Mutational analysis of a minibinder against a Rhizobium DUF982 protein

The site on the DUF982 domain-containing protein from Rhizobium sp. NFR07 posed a problem of mixed chemistry. Nonpolar and aromatic side chains lay among acids and arginines, so a binder had to cover greasy surface without burying unpaired charge. All structures and binding outcomes reported here came from computation, and none was measured.

Target sequence: MSILTGDDMMESTTHDDRIIYLWQRPVHIQIRHGWPQRIDGPTRALLFMETEWPGPRGYHYHTARAACIGVTEQRCDSEVARDAFIAAAMEARLIA

Starting 90-residue minibinder: SRERLAEALRAFLRPMRRRNPELFERLVEAADDEEASRRILREHYSSPGDPNGGEIADVFFSLLRRLAGGSKGVARALREELRKVENERQ

Modelled complex:
């Protein structure tokens, strides 16, 4: 398992250690009038939240972002971050 | 997909049971009263930066109504998903 210290996870080299943190069940996101997307872990979730997030960035957005970063830094449980991401998606009306 | 929607609602409810079991039981008891249920959800999701819980409780109930196929089935749907959460590992 690689150490992610000092790297920007969104712009870092492709290391397989992100696979260690995949969610057992992906979260399915529906952007209004868009294709459904499968978010399968905290790395994909962070990229989506930073580059494609179409809704409000409220309390749950920030909580989910912090939780997903915490997973990649081994200080947050992956399934806790999934729950937080779902709450952010509900806040942003992205659950189909 | 009704199952994806139900799973998302349960994932939303699960942290509540874990962190605030008394509030979760109040939600179980209030499931037939939508205003009370919304208030309970807002209370759980309130924070210093969002003291009214934003509109997340309203979104939860809009999704629940979709799961139920209309407004008449909302209470039954909520009770069913709450019971499924209760039956998970404790």
């Amino acid at each position: 398992m690689s150490i992610l210290t000092g790297d920007d996870m969104m712009e870092s080299t492709t290391h397989d250690d992100r696979i260690i943190y995949l969610w057992q069940r992906p979260v399915h996101i529906q952007i209004r009038h868009g294709w459904p997307q499968r978010i399968d872990g905290p790395t994909r979730a962070l990229l989506f939240m930073e580059t494609e997030w179409p809704g409000p960035r409220g309390y749950h957005y920030h909580t989910a972002r912090a939780a997903c970063i915490g997973v990649t830094e081994q200080r947050c449980d992956s399934e806790v971050a999934r729950d937080a991401f779902i709450a952010a998606a509900m806040e942003a009306r992205l659950i189909a | 997909s009704r199952e994806r929607l139900a799973e998302a609602l349960r994932a939303f409810l699960r942290p509540m049971r874990r962190r605030n079991p008394e509030l979760f039981e109040r939600l179980v008891e209030a499931a037939d009263d939508e205003e009370a249920s919304r208030r309970i959800l807002r209370e759980h999701y309130s924070s210093p930066g969002d003291p009214n819980g934003g509109e997340i409780a309203d979104v939860f109930f809009s999704l629940l109504r979709r799961l139920a196929g209309g407004s008449k089935g909302v209470a039954r749907a909520l009770r069913e998903e709450l019971r499924k959460v209760e039956n998970e590992r404790q």

The binder initially engaged the target mainly through helices 1 and 4. Each candidate was built by a script from the incumbent, the best design so far, and compared with it.

(1) R4F/L5D, in helix 1, sent computed binding sharply down. Binder R4 had rested against target H28, while L5 grazed target I95 and A96. The candidate could not be placed reliably, so its contacts were unknown. An aspartate beside the target's nonpolar tail may have been costly to desolvate.

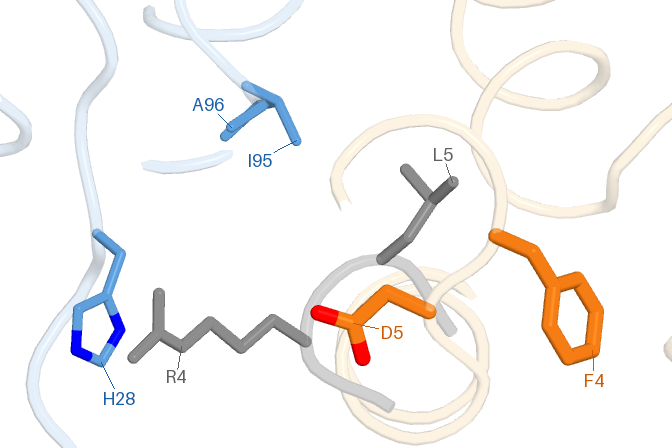
R4F/L5D overlaid on the earlier pose near target H28, I95 and A96, with old side chains gray, new ones orange and target residues blue. Each close-up shows one of several predicted models, with close polar atoms joined by dashes; the text goes by what most predictions agree on, which may be fewer bonds.

(2) A8F/D50N was predicted to be harmful. In helix 1, binder A8 had lightly touched target I86, M90 and I95, and loop residue D50 lay near the like charge of target E91. No dependable pose emerged. Phenylalanine may have been too large for the space, outweighing any relief from neutralizing D50.

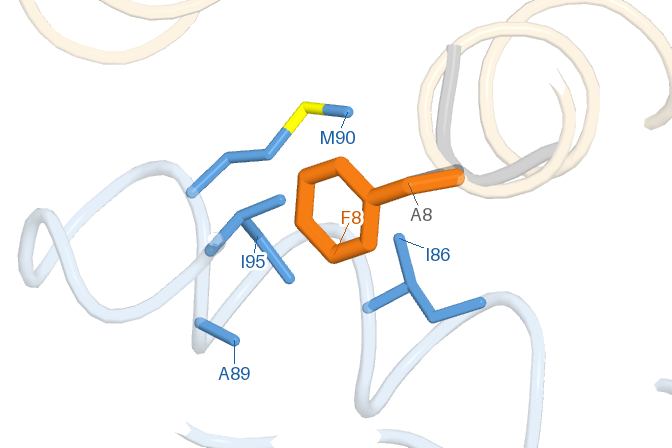
A8F overlaid on the earlier pose beside target I86, A89, M90 and I95.

(3) With Y45F/D50E, computed binding dropped steeply. Binder Y45, in helix 3, had just reached target H60. Phenylalanine removed its hydroxyl, while glutamate lengthened the acid near target E91. The binding mode was too uncertain to show which mattered.

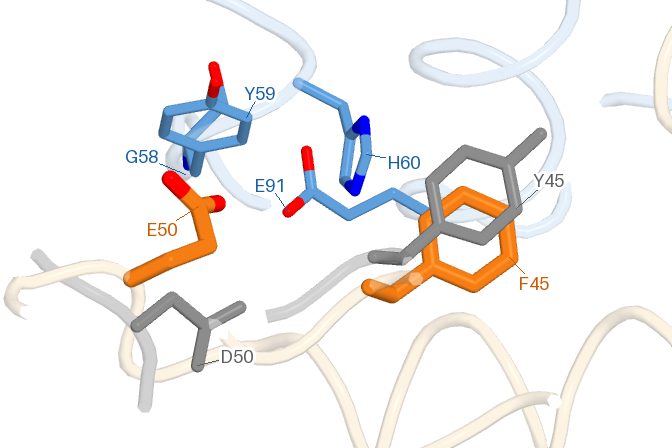
Y45F/D50E overlaid on the earlier pose near target Y59, H60 and E91.

(4) E55P/V59T, in helix 4, lowered computed binding. Binder E55 had formed a salt bridge with target R93, and V59 had lain against M90 and R93. The new pose was unreliable, but proline could not keep that charge pair and may have strained the helix, while threonine made a nonpolar contact more polar.

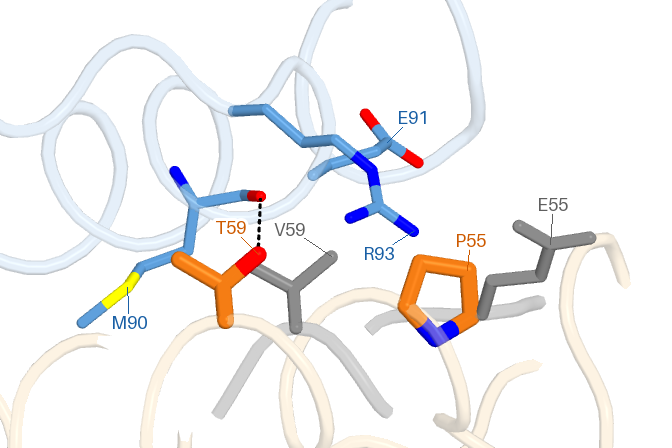
E55P/V59T near target M90, E91 and R93.

(5) The helix 1 pair P15A/R18K was predicted to be very harmful. Binder P15 had sat against target D83, and R18 had brushed V80. Both replacements were smaller and may have covered this helix less well, although no trustworthy pose supported that inference.

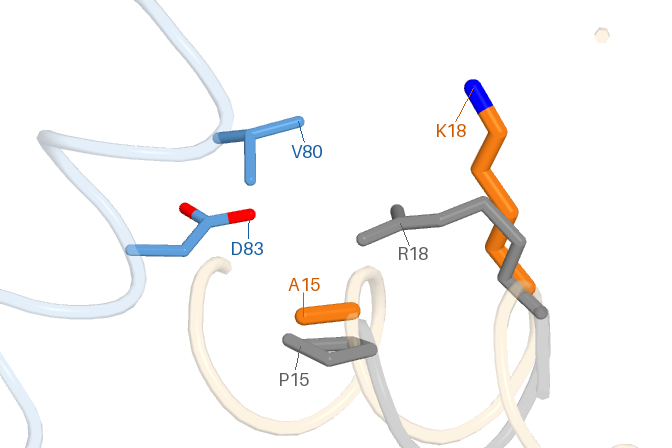
P15A/R18K overlaid on the earlier pose beside target V80 and D83.

(6) P48L/I56M raised computed binding greatly. In helix 3, binder P48 had made no consistent contact, whereas L48 leaned on target Y59 and formed a backbone hydrogen bond to it. In helix 4, I56 had touched target H60 and A87, and the longer M56 reached H60 and E91. Elsewhere, binder D50 gained a hydrogen bond to H60, while E7 and the like-charged R10 approached target R25. Leucine covering an aromatic ring was a plausible source of the gain, but neither mutation was tested alone. Both entered the incumbent.

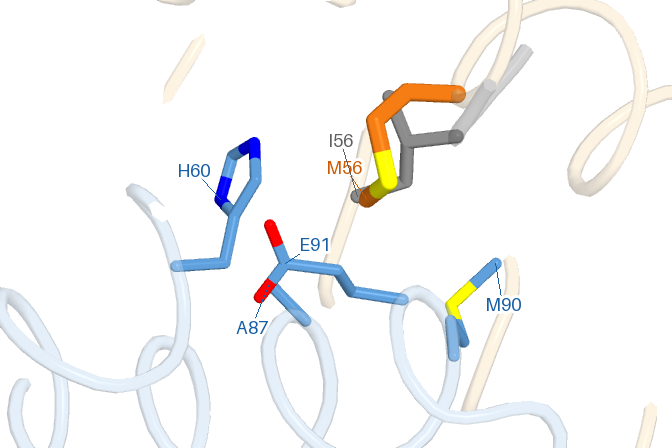
I56M among target H60, A87, M90 and E91.

(7) After L48Y/E55Q, computed binding fell a long way. Binder L48 had supplied the new contacts with target Y59, while E55 no longer had a steady partner. No clear pose was obtained. Tyrosine may have fitted against Y59 less well than the compact, branched leucine.

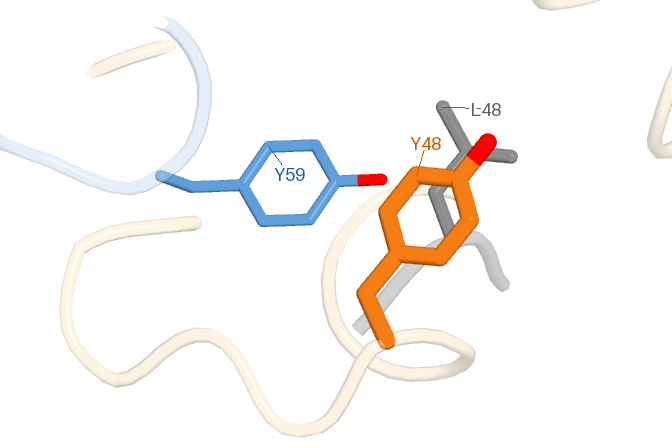
L48Y next to target Y59.

(8) A8H/G49L was predicted to be strongly harmful. Binder A8 had skimmed target I86, M90 and I95, and G49, in the loop after helix 3, had grazed Y59. The candidate's placement was uncertain. As with A8F, a ring at position 8 suggested crowding, although the loop may also have needed glycine's flexibility.

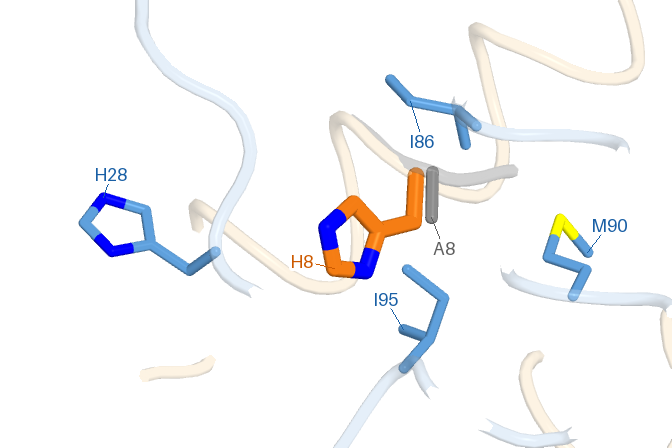
A8H overlaid on the earlier pose near target H28, I86, M90 and I95.

(9) Computed binding went far down with F12Y/R14K, in helix 1. Binder F12 had pressed against target M90, and R14 had lain along D83 in a salt bridge. Without a reliable pose, the cause remained open. Tyrosine brought a hydroxyl to a nonpolar contact, and lysine lacked arginine's capacity for paired hydrogen bonds to a carboxylate.

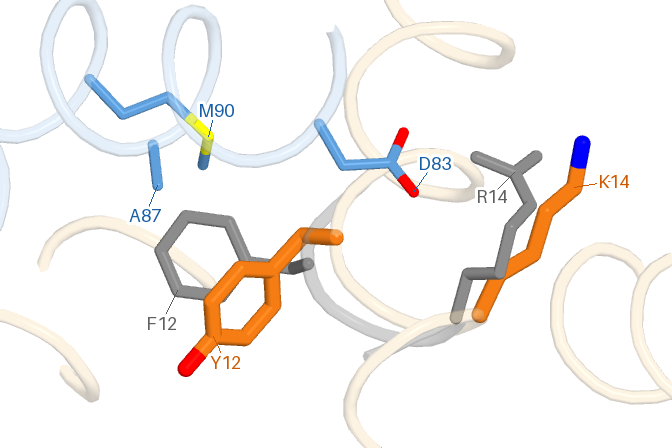
F12Y/R14K overlaid on the earlier pose by target D83, A87 and M90.

(10) A11N/P15N, also in helix 1, produced a large fall in computed binding. Binder A11 had nestled against target D83 and I86, with P15 at the edge of D83. The complex could not be modelled with confidence. Asparagine favors helices poorly and may have been too bulky and polar at position 11.

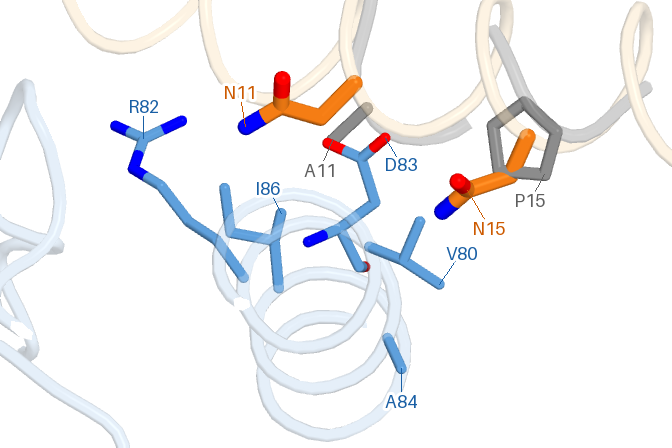
A11N/P15N overlaid on the earlier pose near target R82, D83, A84 and I86.

(11) L63Y/A75P was predicted to be helpful. In helix 4, binder L63 had contacted target M90 and I95. Y63 kept both, reached R93 and hydrogen-bonded to the I95 backbone, a fitting use of a ring with a polar tip. Position 75, in helix 5, had no steady target contact before or after, making tyrosine the likelier contributor. Binder S1, E7 and L9 also gained contacts with target A96, I86 and M90, respectively, while the D50–H60 bond and two contacts with R25 lapsed. Both mutations were carried forward.

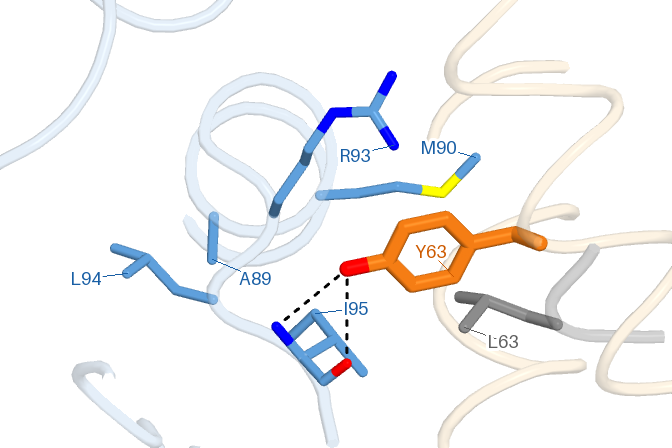
L63Y beside target M90, R93, L94 and I95.

(12) E7Q/L48M took computed binding down substantially. In helix 1, binder E7 had formed salt bridges with target R25 and R82 and touched I86; Q7 kept only a hydrogen bond to R82. Binder M48 still contacted target Y59, as leucine had. Losing the acid between two arginines was therefore the more evident explanation.

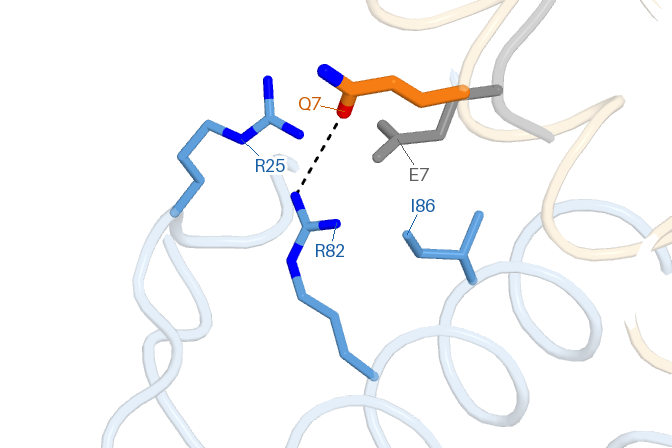
E7Q near target R25, R82 and I86.

(13) For S1N/D50R, the prediction was one of severe harm. The backbone hydrogen bond between binder S1 and target A96 gave way to a glancing contact. R50 stayed against target Y59 and removed the like-charge pairing with E91, but formed no salt bridge. Binder L9 and F60 lost contact with target M90, as did Y63 with R93, suggesting a looser interface overall.

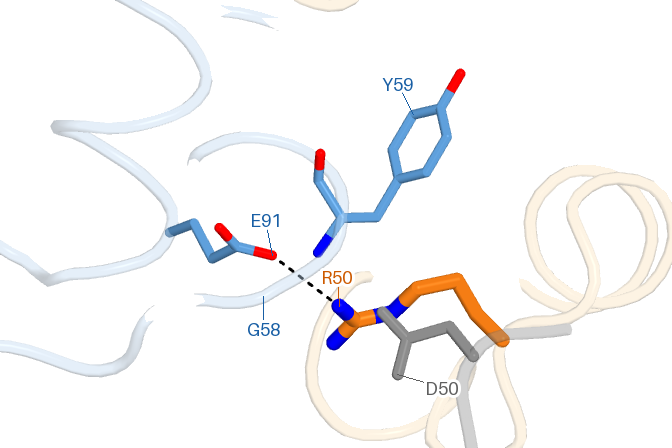
D50R near target G58, Y59 and E91.

(14) A11H/D50Y drove computed binding far lower. Binder H11 kept alanine's contacts with target D83 and I86 and hydrogen-bonded to D83, but lost A87. Y50 retained target Y59 and replaced the repulsion with E91 by packing and a hydrogen bond. However, the pose shifted, breaking the R14–D83 salt bridge and the S1–A96 and E7–I86 contacts. The larger side chains apparently made their bonds at the expense of the overall fit.

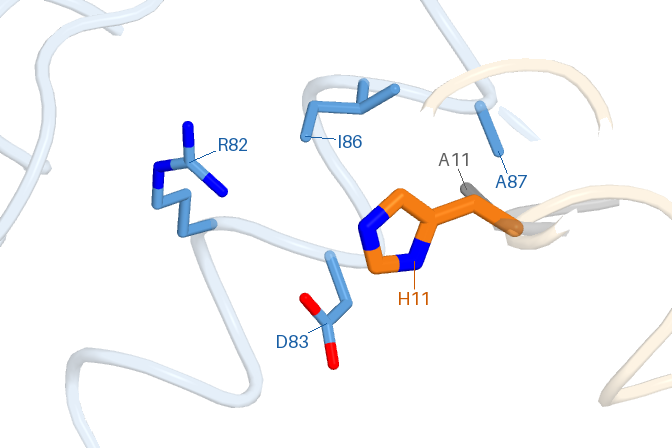
A11H beside target R82, D83, I86 and A87.

(15) Computed binding went up with P15V/S62E. Binder P15 had by then lost steady contact, whereas V15 packed against target D83. In helix 4, S62 had hydrogen-bonded to target R93, but E62 found no lasting partner. Binder R18 settled against target V80, and R19 touched T63 and hydrogen-bonded to Y59, although the S1–A96, E7–I86 and D50–Y59 packing or bonding contacts lapsed. Replacing proline may have seated this end of helix 1 better, though the pair was not separated. Both mutations joined the incumbent.

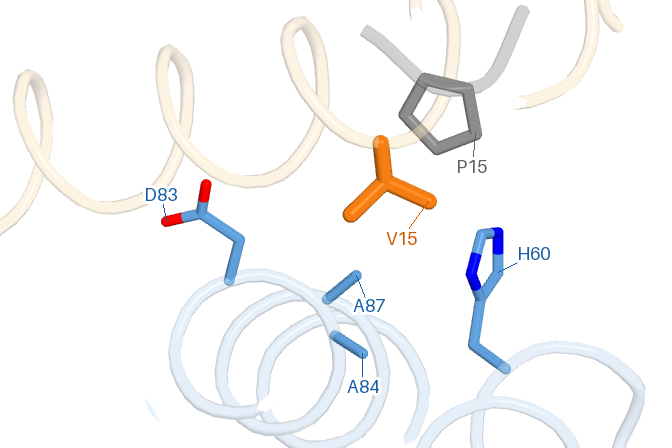
P15V near target H60, D83, A84 and A87.

(16) R4F/Y45S was predicted to be harmless, leaving computed binding about level. Binder F4 extended arginine's contact with target H28 to V27 and I95, while S45 gave up tyrosine's packing and hydrogen bond with H60. Binder E3 gained a salt bridge with target R25, but contacts including A8–M90 and F12–H60 disappeared. Gains and losses may have cancelled, and the incumbent stayed. The tolerance of F4 here pointed to L5D as the likelier liability in candidate 1.

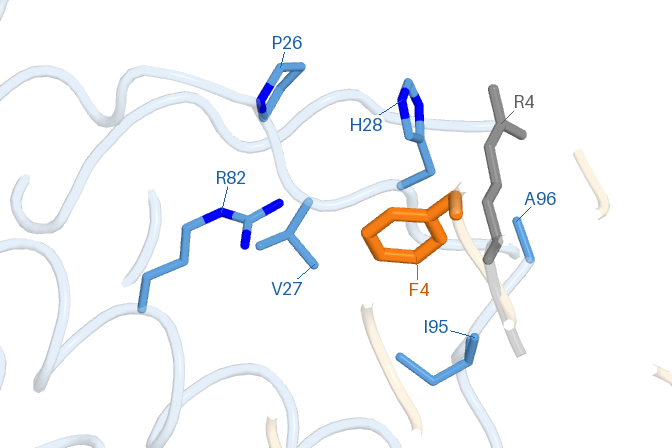
R4F among target V27, H28, I95 and A96.

(17) R4T/V15Q left computed binding essentially unchanged. Binder T4 lost target H28 and only brushed I95. Q15 exchanged valine's contact with target D83 for packing against A84 and a hydrogen bond to H60, while binder R18 gained a salt bridge with D83. These polar contacts may have offset the losses, and the incumbent was retained.

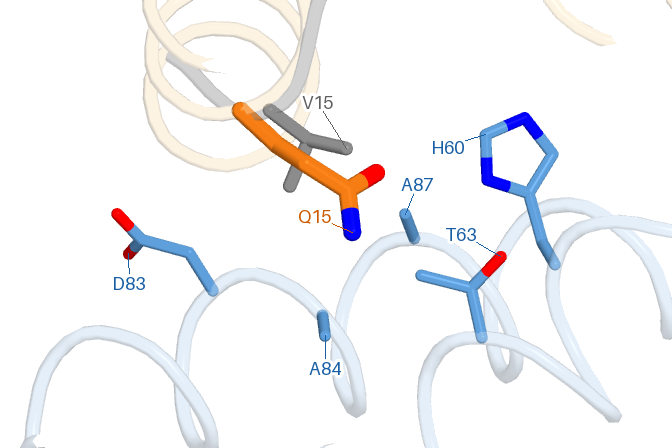
V15Q near target H60, T63, D83 and A84.

The best design was candidate 15, carrying P15V/P48L/I56M/S62E/L63Y/A75P. Its modelled interface was confident, and its computed binding was far above that of the starting design.

Final sequence: SRERLAEALRAFLRVMRRRNPELFERLVEAADDEEASRRILREHYSSLGDPNGGEMADVFFEYLRRLAGGSKGVPRALREELRKVENERQ

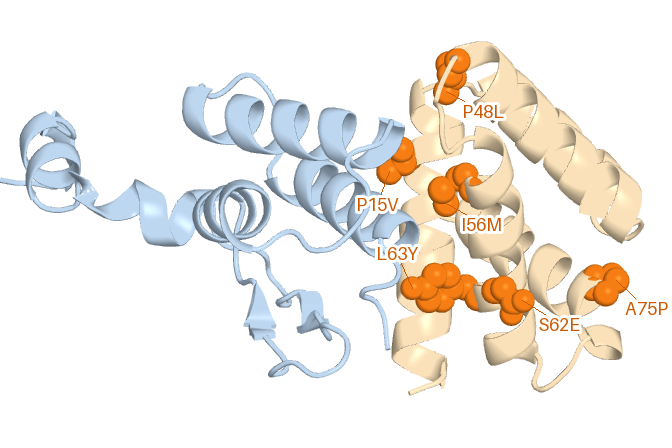
The final complex, with the target pale blue, the binder pale orange and side chains differing from the start as orange spheres.

Although all mutations were tested in pairs, the predictions favored a consistent arrangement. Target I86, A87, M90 and I95 were best covered by small alanines at binder positions 8 and 11, alongside nonpolar L9 and F12. Binder Y63 combined packing with a hydrogen bond to the target's tail, whose backbone R66 also engaged. Leucine at binder 48 suited target Y59, with M56 against E91 and Y45 against H60. The favored charges were an acid at binder 7 for target R25 and R82, and arginine at 14 for D83. Valine or glutamine served at binder 15, and position 4 tolerated varied side chains.

The predictions argued against enlarging binder positions 8 and 11, neutralizing E7, replacing L48, or placing an acid at 5 or a proline at 55. They also gave no support to replacing binder D50 merely to relieve its repulsion with target E91, since every candidate that did so had lower computed binding.